User: What surface of the target does this nanobody cover?

Expert: The target is a YbaB/EbfC family DNA-binding protein from Streptosporangiaceae, and the nanobody covers two helical stretches and a neighboring loop. All structures and outcomes here are computed from models of the interface, not measured.

User: Here is the target sequence: MTTPPPTGDPELDRALAEMAAQTAKFEEVSRLLQETRGRGESAGGQVAVEITPQGSLAALHIDPRAMRLGSKALTEAIVEAYRLAEEDVTGRSFDIARTVTET

And the starting nanobody: QVQLVETGGGSVQAGDSLTLSCAASERTDSILLMGWYRQVPGKEREPVAALNWRAGVANYADSVEGRFTISRDNAKNTMYLRMSSLKPEDTAVYYCAAFVDVNGEGVLVYWGQGTQVTVSS

Predicted complex (target, then binder):
Amino acid sequence: MTTPPPTGDPELDRALAEMAAQTAKFEEVSRLLQETRGRGESAGGQVAVEITPQGSLAALHIDPRAMRLGSKALTEAIVEAYRLAEEDVTGRSFDIARTVTET
Amino acid sequence: QVQLVETGGGSVQAGDSLTLSCAASERTDSILLMGWYRQVPGKEREPVAALNWRAGVANYADSVEGRFTISRDNAKNTMYLRMSSLKPEDTAVYYCAAFVDVNGEGVLVYWGQGTQVTVSS
């Protein structure tokens, strides 16, 4: 949100600018939250998952050496990496919201 | 617009327990996360505990881990913070917050009014 055009009344213009600045601060926090990714790793770093705050899979990396695990163990590693990514994105999102200081 | 109503604050002695509640005004599938923050006058608001609403995963600040438990009642969109083994340094205004998805394109944060917790030694 941009600063509204001046009205010619200094007290009103100051109040409108303060409202615009506060709105811009909340919009920036919202953007930071939406851009946050949670990351989780398993199988010694051979499997890595990234997710969005909504829980959508943003990336999956499987080291070629992880193919030695077989399909069952690889599946379990992916699920574990996802679980860790959920923990990570929760903590990161929570920390970002702290930056909205009111005093 | 989501409105949050906090209850359960009060004055207690060190070592006591207290449970905070935060009810969201609307039943919505858009809540991603709810959490508790606290603020001591003159300091920044700090995270206390959060609960991922879909996954049920909790996250705690180091200073409260093992003493506080966050939980929910999905039927009422209500979050709880059970605070055990309270210490004077837990004295603060406690705020609940809800993180709401905007059609996968943004995340908004809504805040409650705050509830005072005072722990006397």

Where do they meet?

Expert: Numbering runs sequentially along each chain, without an antibody scheme. The binder's CDR3 lies against target S30, L33 and Q34, and CDR1 against the loop at P53 and Q54. CDR2 meets the other helix around E86 and T90, while framework residues cover F94, A97 and R98. Each variant is built on the running best and compared with it.

User: What does R54G+N59D do?

Expert: Predicted binding is greatly reduced, and no reliable pose emerges. Binder R54 forms a salt bridge with target E86 and a hydrogen bond with Y82, which glycine cannot supply. D59 also puts a negative charge near target E87. Either could be responsible.

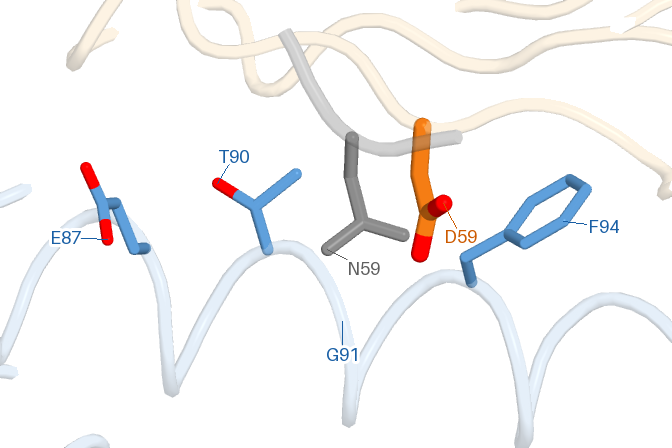
N59D is shown near target E87, T90, G91 and F94, with the old side chain gray, the new one orange and target residues blue. Here and below, any dashes link polar atoms that lie close in one sampled model; the description keeps to bonds found in a majority of the models.

User: How about L32F+L108F?

Expert: Predicted binding is essentially unchanged, so the starting design stays. Binder F32 rests on target P53 and Q54 as leucine does. Position 108 loses its faint contact with target S30, and binder R54 loses its salt bridge.

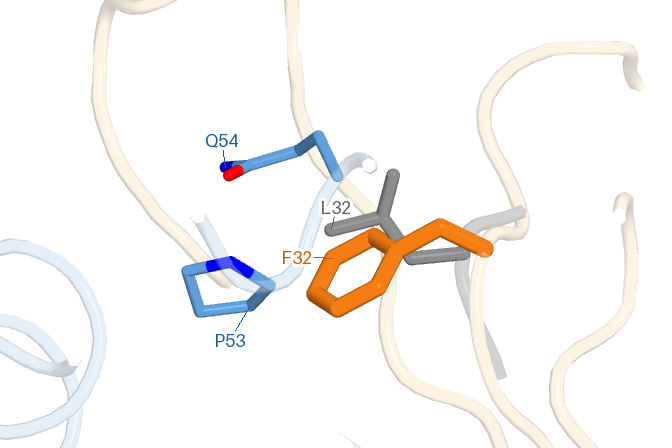
L32F is shown beside target P53 and Q54.

User: And V107T+L108F?

Expert: This variant ranks lower. Binder T107 keeps valine's contacts with target S30 and L33 and adds a hydrogen bond to Q34, but F108 makes no lasting contact, and packing on target P53 and Q54 thins elsewhere. A polar group may suit position 107 poorly, though it isn't tested alone.

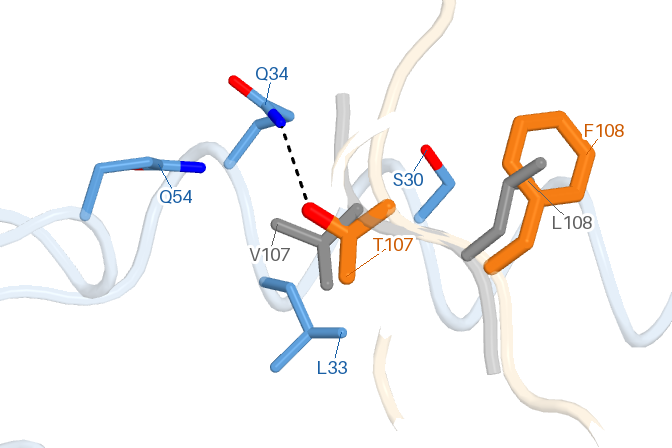
V107T+L108F is shown with target S30, L33, Q34 and Q54.

User: What happens with N52F+L108Y?

Expert: The pair is computed to be very unfavorable, leaving the binder's placement uncertain. Binder N52 hydrogen-bonds to target T90, which phenylalanine cannot do, and a rigid ring may fit that polar spot badly. L108Y, at a position that only grazes target S30, could also contribute.

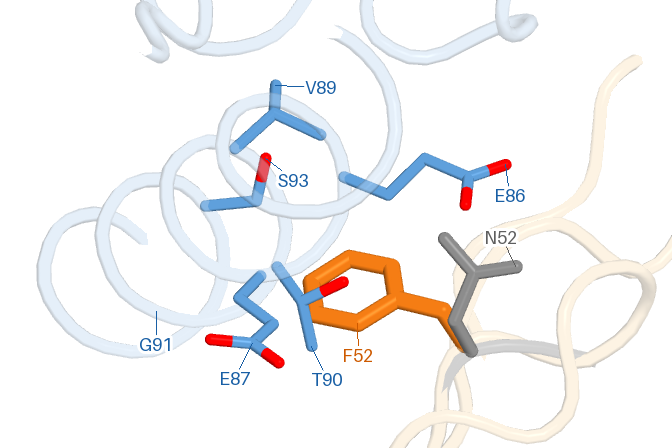
N52F, laid onto the earlier design's pose, is shown near target E86, E87 and T90.

User: What about L32F+V107I?

Expert: Predicted binding is improved, and this becomes the running best. Binder I107 keeps the backbone hydrogen bond to target S30 and the packing on L33, and now reaches P53 and Q54, where binder F32 also rests. Isoleucine's extra carbon plausibly fills the space between helix and loop, though neither substitution is isolated. Binder A55 also gains contact with target E86, and W111 with target T101.

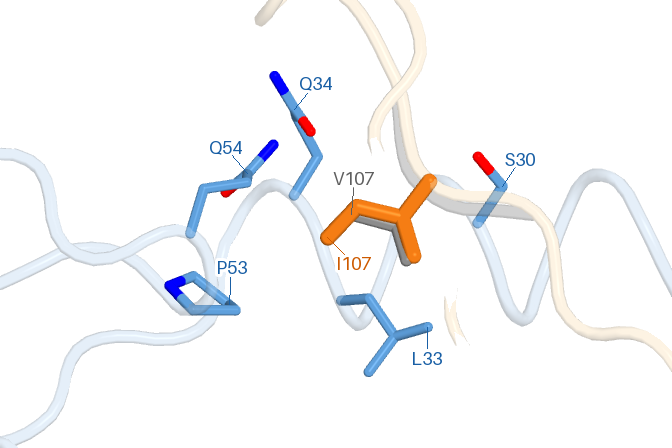
V107I is shown among target S30, L33, Q34, P53 and Q54.

User: How does I107W fare?

Expert: It ranks far lower, with no dependable pose. Isoleucine fits between target L33 and the P53–Q54 loop, and tryptophan's double ring is probably too large for that space.

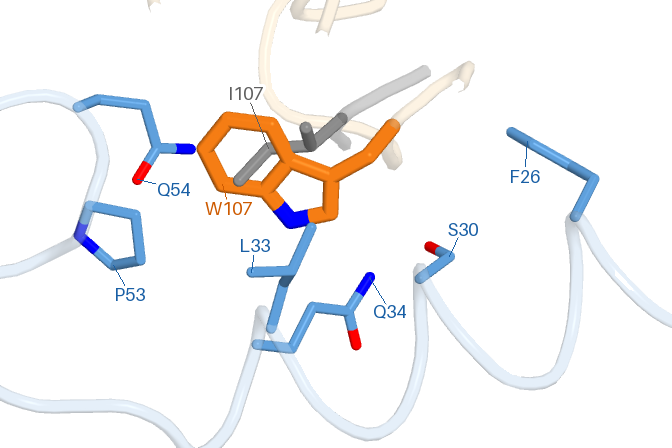
I107W is shown with target F26, S30, L33, P53 and Q54.

User: And F32H?

Expert: This substitution is predicted to be harmful. Binder F32 packs against target P53 and Q54, whereas histidine only brushes P53, and binder I107 loses Q54 too. The loop seems to prefer a nonpolar partner to a smaller, polar ring.

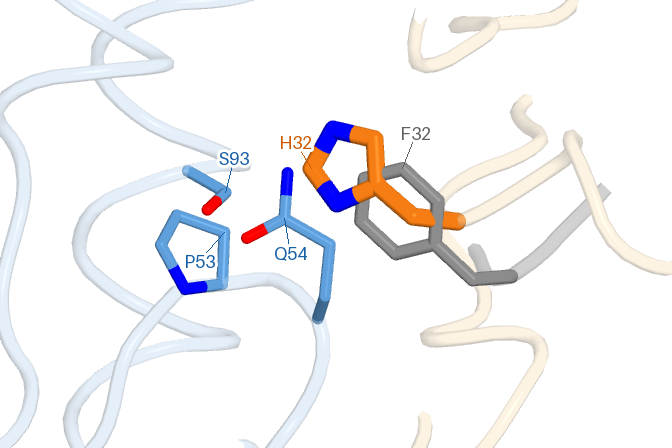
F32H is shown near target P53, Q54 and S93.

User: What does D101Q+I107F do?

Expert: It comes out behind in the prediction. Binder Q101 still touches target Q54 but loses aspartate's hydrogen bond. F107 keeps isoleucine's contacts and spreads onto target S30 and Q34, so touching more residues does not guarantee a better result. The lost bond or the ring's bulk could be the cost.

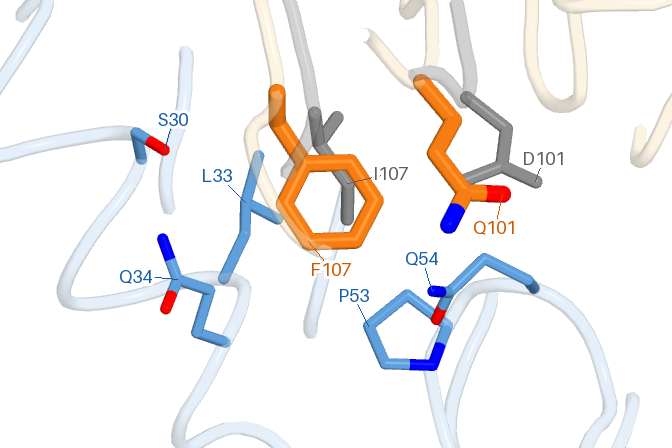
D101Q+I107F is shown with target S30, L33, Q34, P53 and Q54.

User: What about D101T?

Expert: It is predicted to be harmless, with no gain, so D101 stays. Threonine gives up the hydrogen bond and nearly all contact with target Q54, while the backbone of binder E105 bonds to Q54 instead. Aspartate's bond thus appears replaceable.

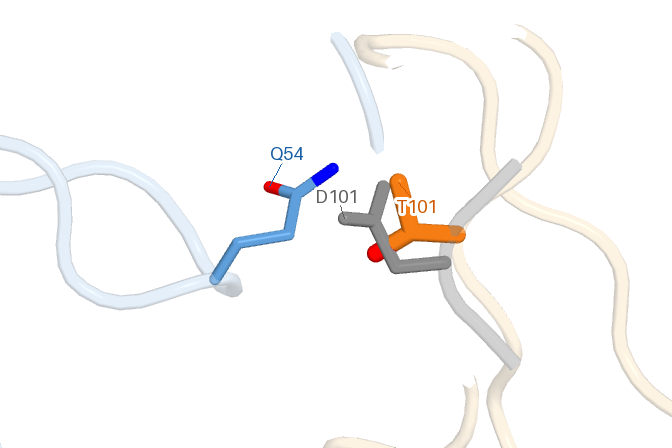
D101T is shown beside target Q54.

User: How does A55S+G106Y compare?

Expert: It ranks higher and becomes the running best. Binder S55 turns simple packing on target E86 into a hydrogen bond. Y106 reaches the aromatic target F26, whereas glycine merely skims Q34 and Q54. Binder N59 also engages target E87 and T90, while N52 loses its bond to T90. Both substitutions are carried forward, and their shares can't be separated.

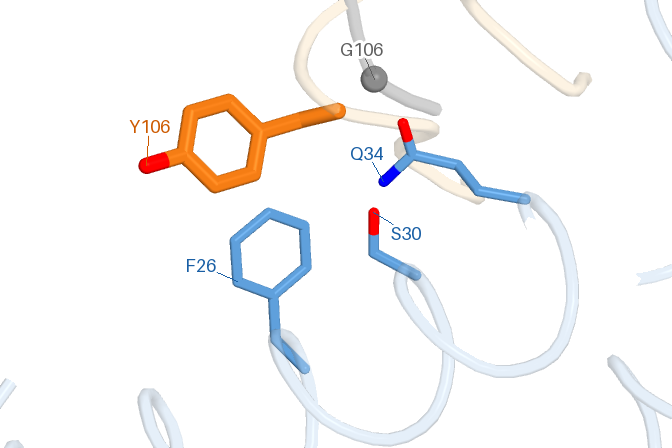
G106Y is shown with target F26, S30 and Q34.

User: And I107H?

Expert: Predicted binding is sharply reduced, and the model finds no convincing pose. Binder I107 now packs on target L33, Q34 and Q54. A flat, polar ring probably matches that space poorly in both shape and chemistry.

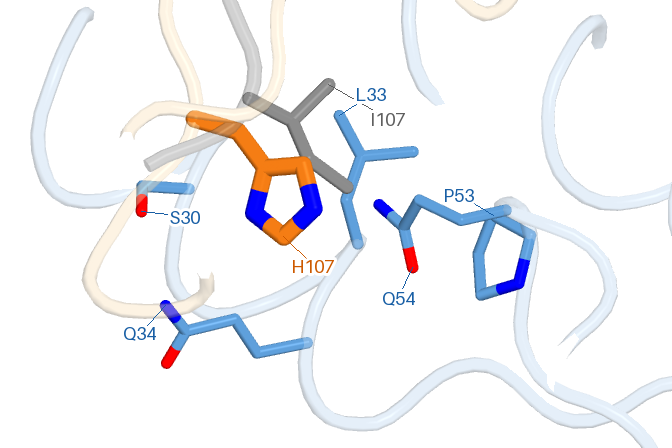
I107H is shown among target S30, L33, Q34, P53 and Q54.

User: What about F32L+I107V?

Expert: This variant falls far behind in the prediction, without a reliable pose. Both side chains shrink, which may loosen their hold on the target's P53–Q54 loop. Yet the starting design does dock with these same two residues, so the contacts don't explain the size of the drop.

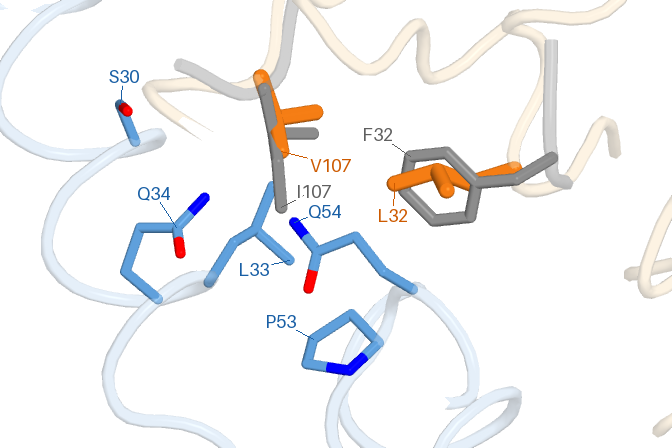
F32L+I107V is shown with target S30, L33, Q34, P53 and Q54.

User: What does N52S+L108M do?

Expert: Predicted binding stays about level, and the running best is kept. Binder N52 by now hardly touches target E86 and T90, so serine, which just grazes T90, has little to lose. M108 makes less contact with target F26 than leucine does, at no evident net cost.

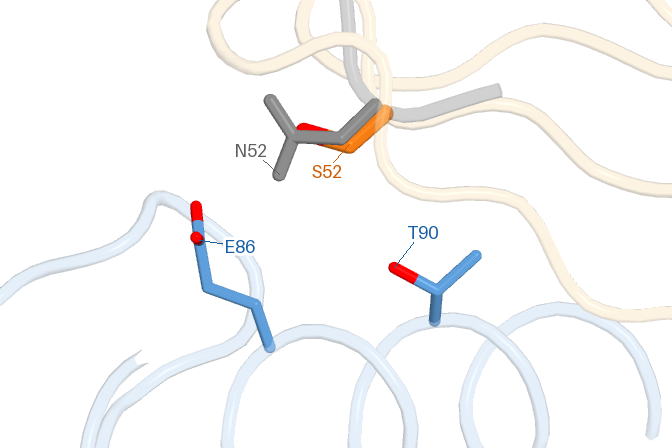
N52S is shown near target E86 and T90.

User: And Y106P?

Expert: It is computed to be strongly unfavorable. Proline loses tyrosine's packing on target F26 and only skims S30 and Q34. Across the interface, binder S55 and N59 lose their hydrogen bonds to target E86 and E87, suggesting that proline's constrained backbone shifts the whole fit.

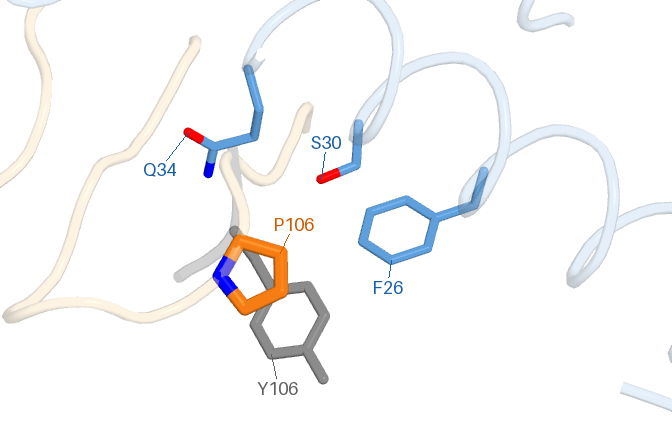
Y106P is shown with target F26, S30 and Q34.

User: How about I107L+L108F?

Expert: The pair ranks lower. Binder L107 touches the same target residues as isoleucine, while F108 largely loses leucine's packing on target F26. That loss or the different branching at 107 may matter, but the contacts don't settle it.

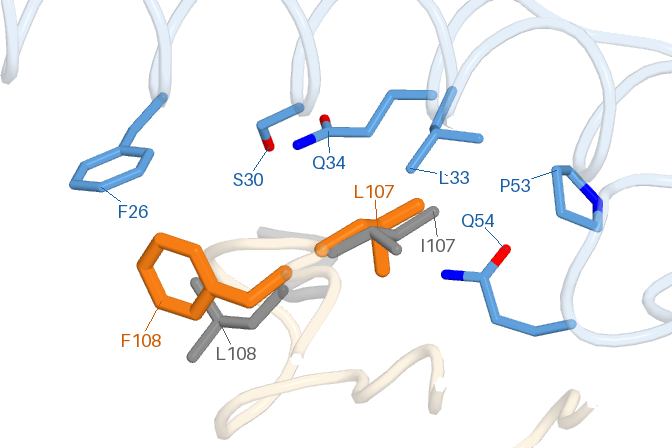
I107L+L108F is shown with target F26, S30, L33, Q34 and Q54.

User: What happens with F32W+A50I?

Expert: Predicted binding is heavily reduced, and no trustworthy pose remains. Both substitutions add bulk where the binder already touches the target, F32 at P53 and Q54, and A50 at F94. Crowding at either site is plausible.

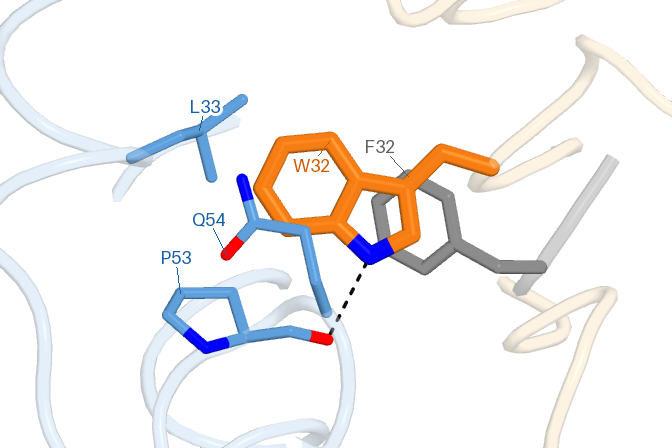
F32W is shown near target L33, P53 and Q54.

User: And S55R+G104P?

Expert: It comes out behind in the prediction. Binder R55 replaces serine's hydrogen bond to target E86 with a salt bridge, and P104 gains a backbone hydrogen bond to Q34, which glycine scarcely touches. However, binder I107 loses target Q54. Proline may distort CDR3, but the cause is unclear.

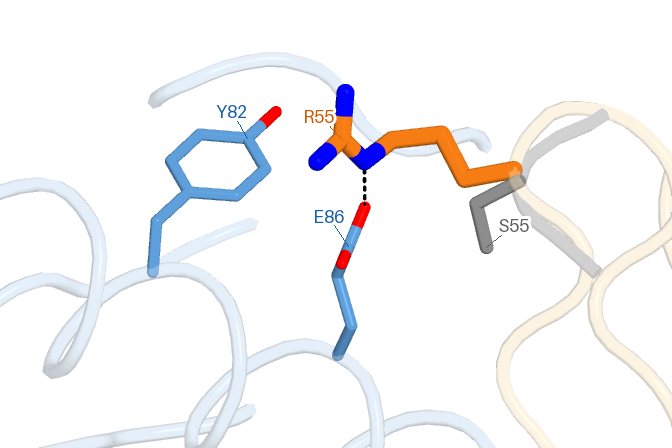
S55R is shown with target Y82 and E86.

User: What about N52R?

Expert: This substitution is predicted to be helpful, and it is carried forward. Where asparagine hardly reaches the target, binder R52 forms a salt bridge with E86 and hydrogen bonds to T90 and the backbone of P53. Its long, flexible, positive side chain appears to tie the acidic helix to the loop.

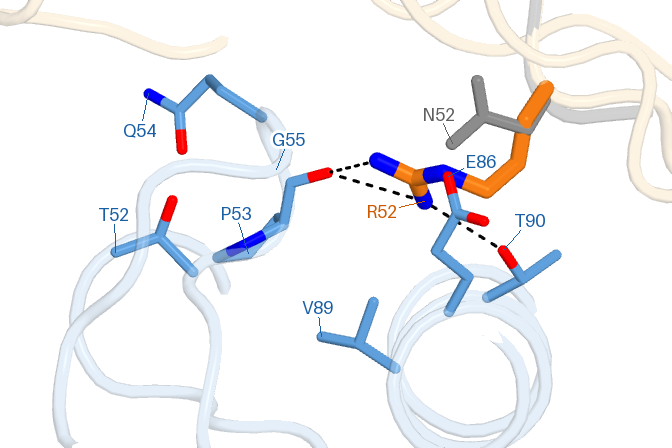
N52R is shown among target P53, Q54, E86, V89 and T90.

User: Which design is best overall?

Expert: The one carrying L32F+N52R+A55S+G106Y+V107I, which ranks far higher than the start and has a confidently predicted interface.

Its sequence is: QVQLVETGGGSVQAGDSLTLSCAASERTDSIFLMGWYRQVPGKEREPVAALRWRSGVANYADSVEGRFTISRDNAKNTMYLRMSSLKPEDTAVYYCAAFVDVNGEYILVYWGQGTQVTVSS

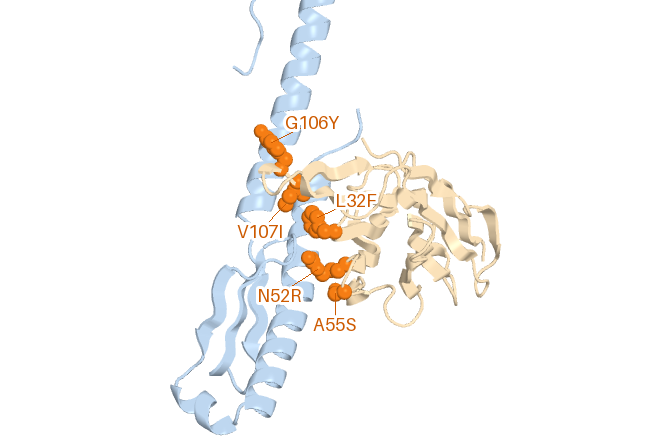
The final complex shows the target pale blue and the binder pale orange, with side chains that differ from the start as orange spheres.

User: So what does this target want from a binder?

Expert: The predictions favor close-fitting nonpolar side chains at the target's P53–Q54 loop: phenylalanine at binder 32, and isoleucine at 107, which also reaches target L33. Around target E86 and T90, they favor arginine at binder 52, with serine at 55 as a hydrogen-bonding partner. Binder L33, Y37, P47, A50, F99 and W111 cover the target's F94, A97 and R98 patch. Tyrosine is favored at binder 106, although its contact with target F26 is not a steady feature of the final model. Binder 101 tolerates threonine.

The predictions argue against histidine at binder 32 or 107, tryptophan at 107 and proline at 106. Less certainly, because these come in pairs, they disfavor other replacements for I107, extra bulk at 32 and 50, phenylalanine at 52, and losing R54 while adding an acid at 59.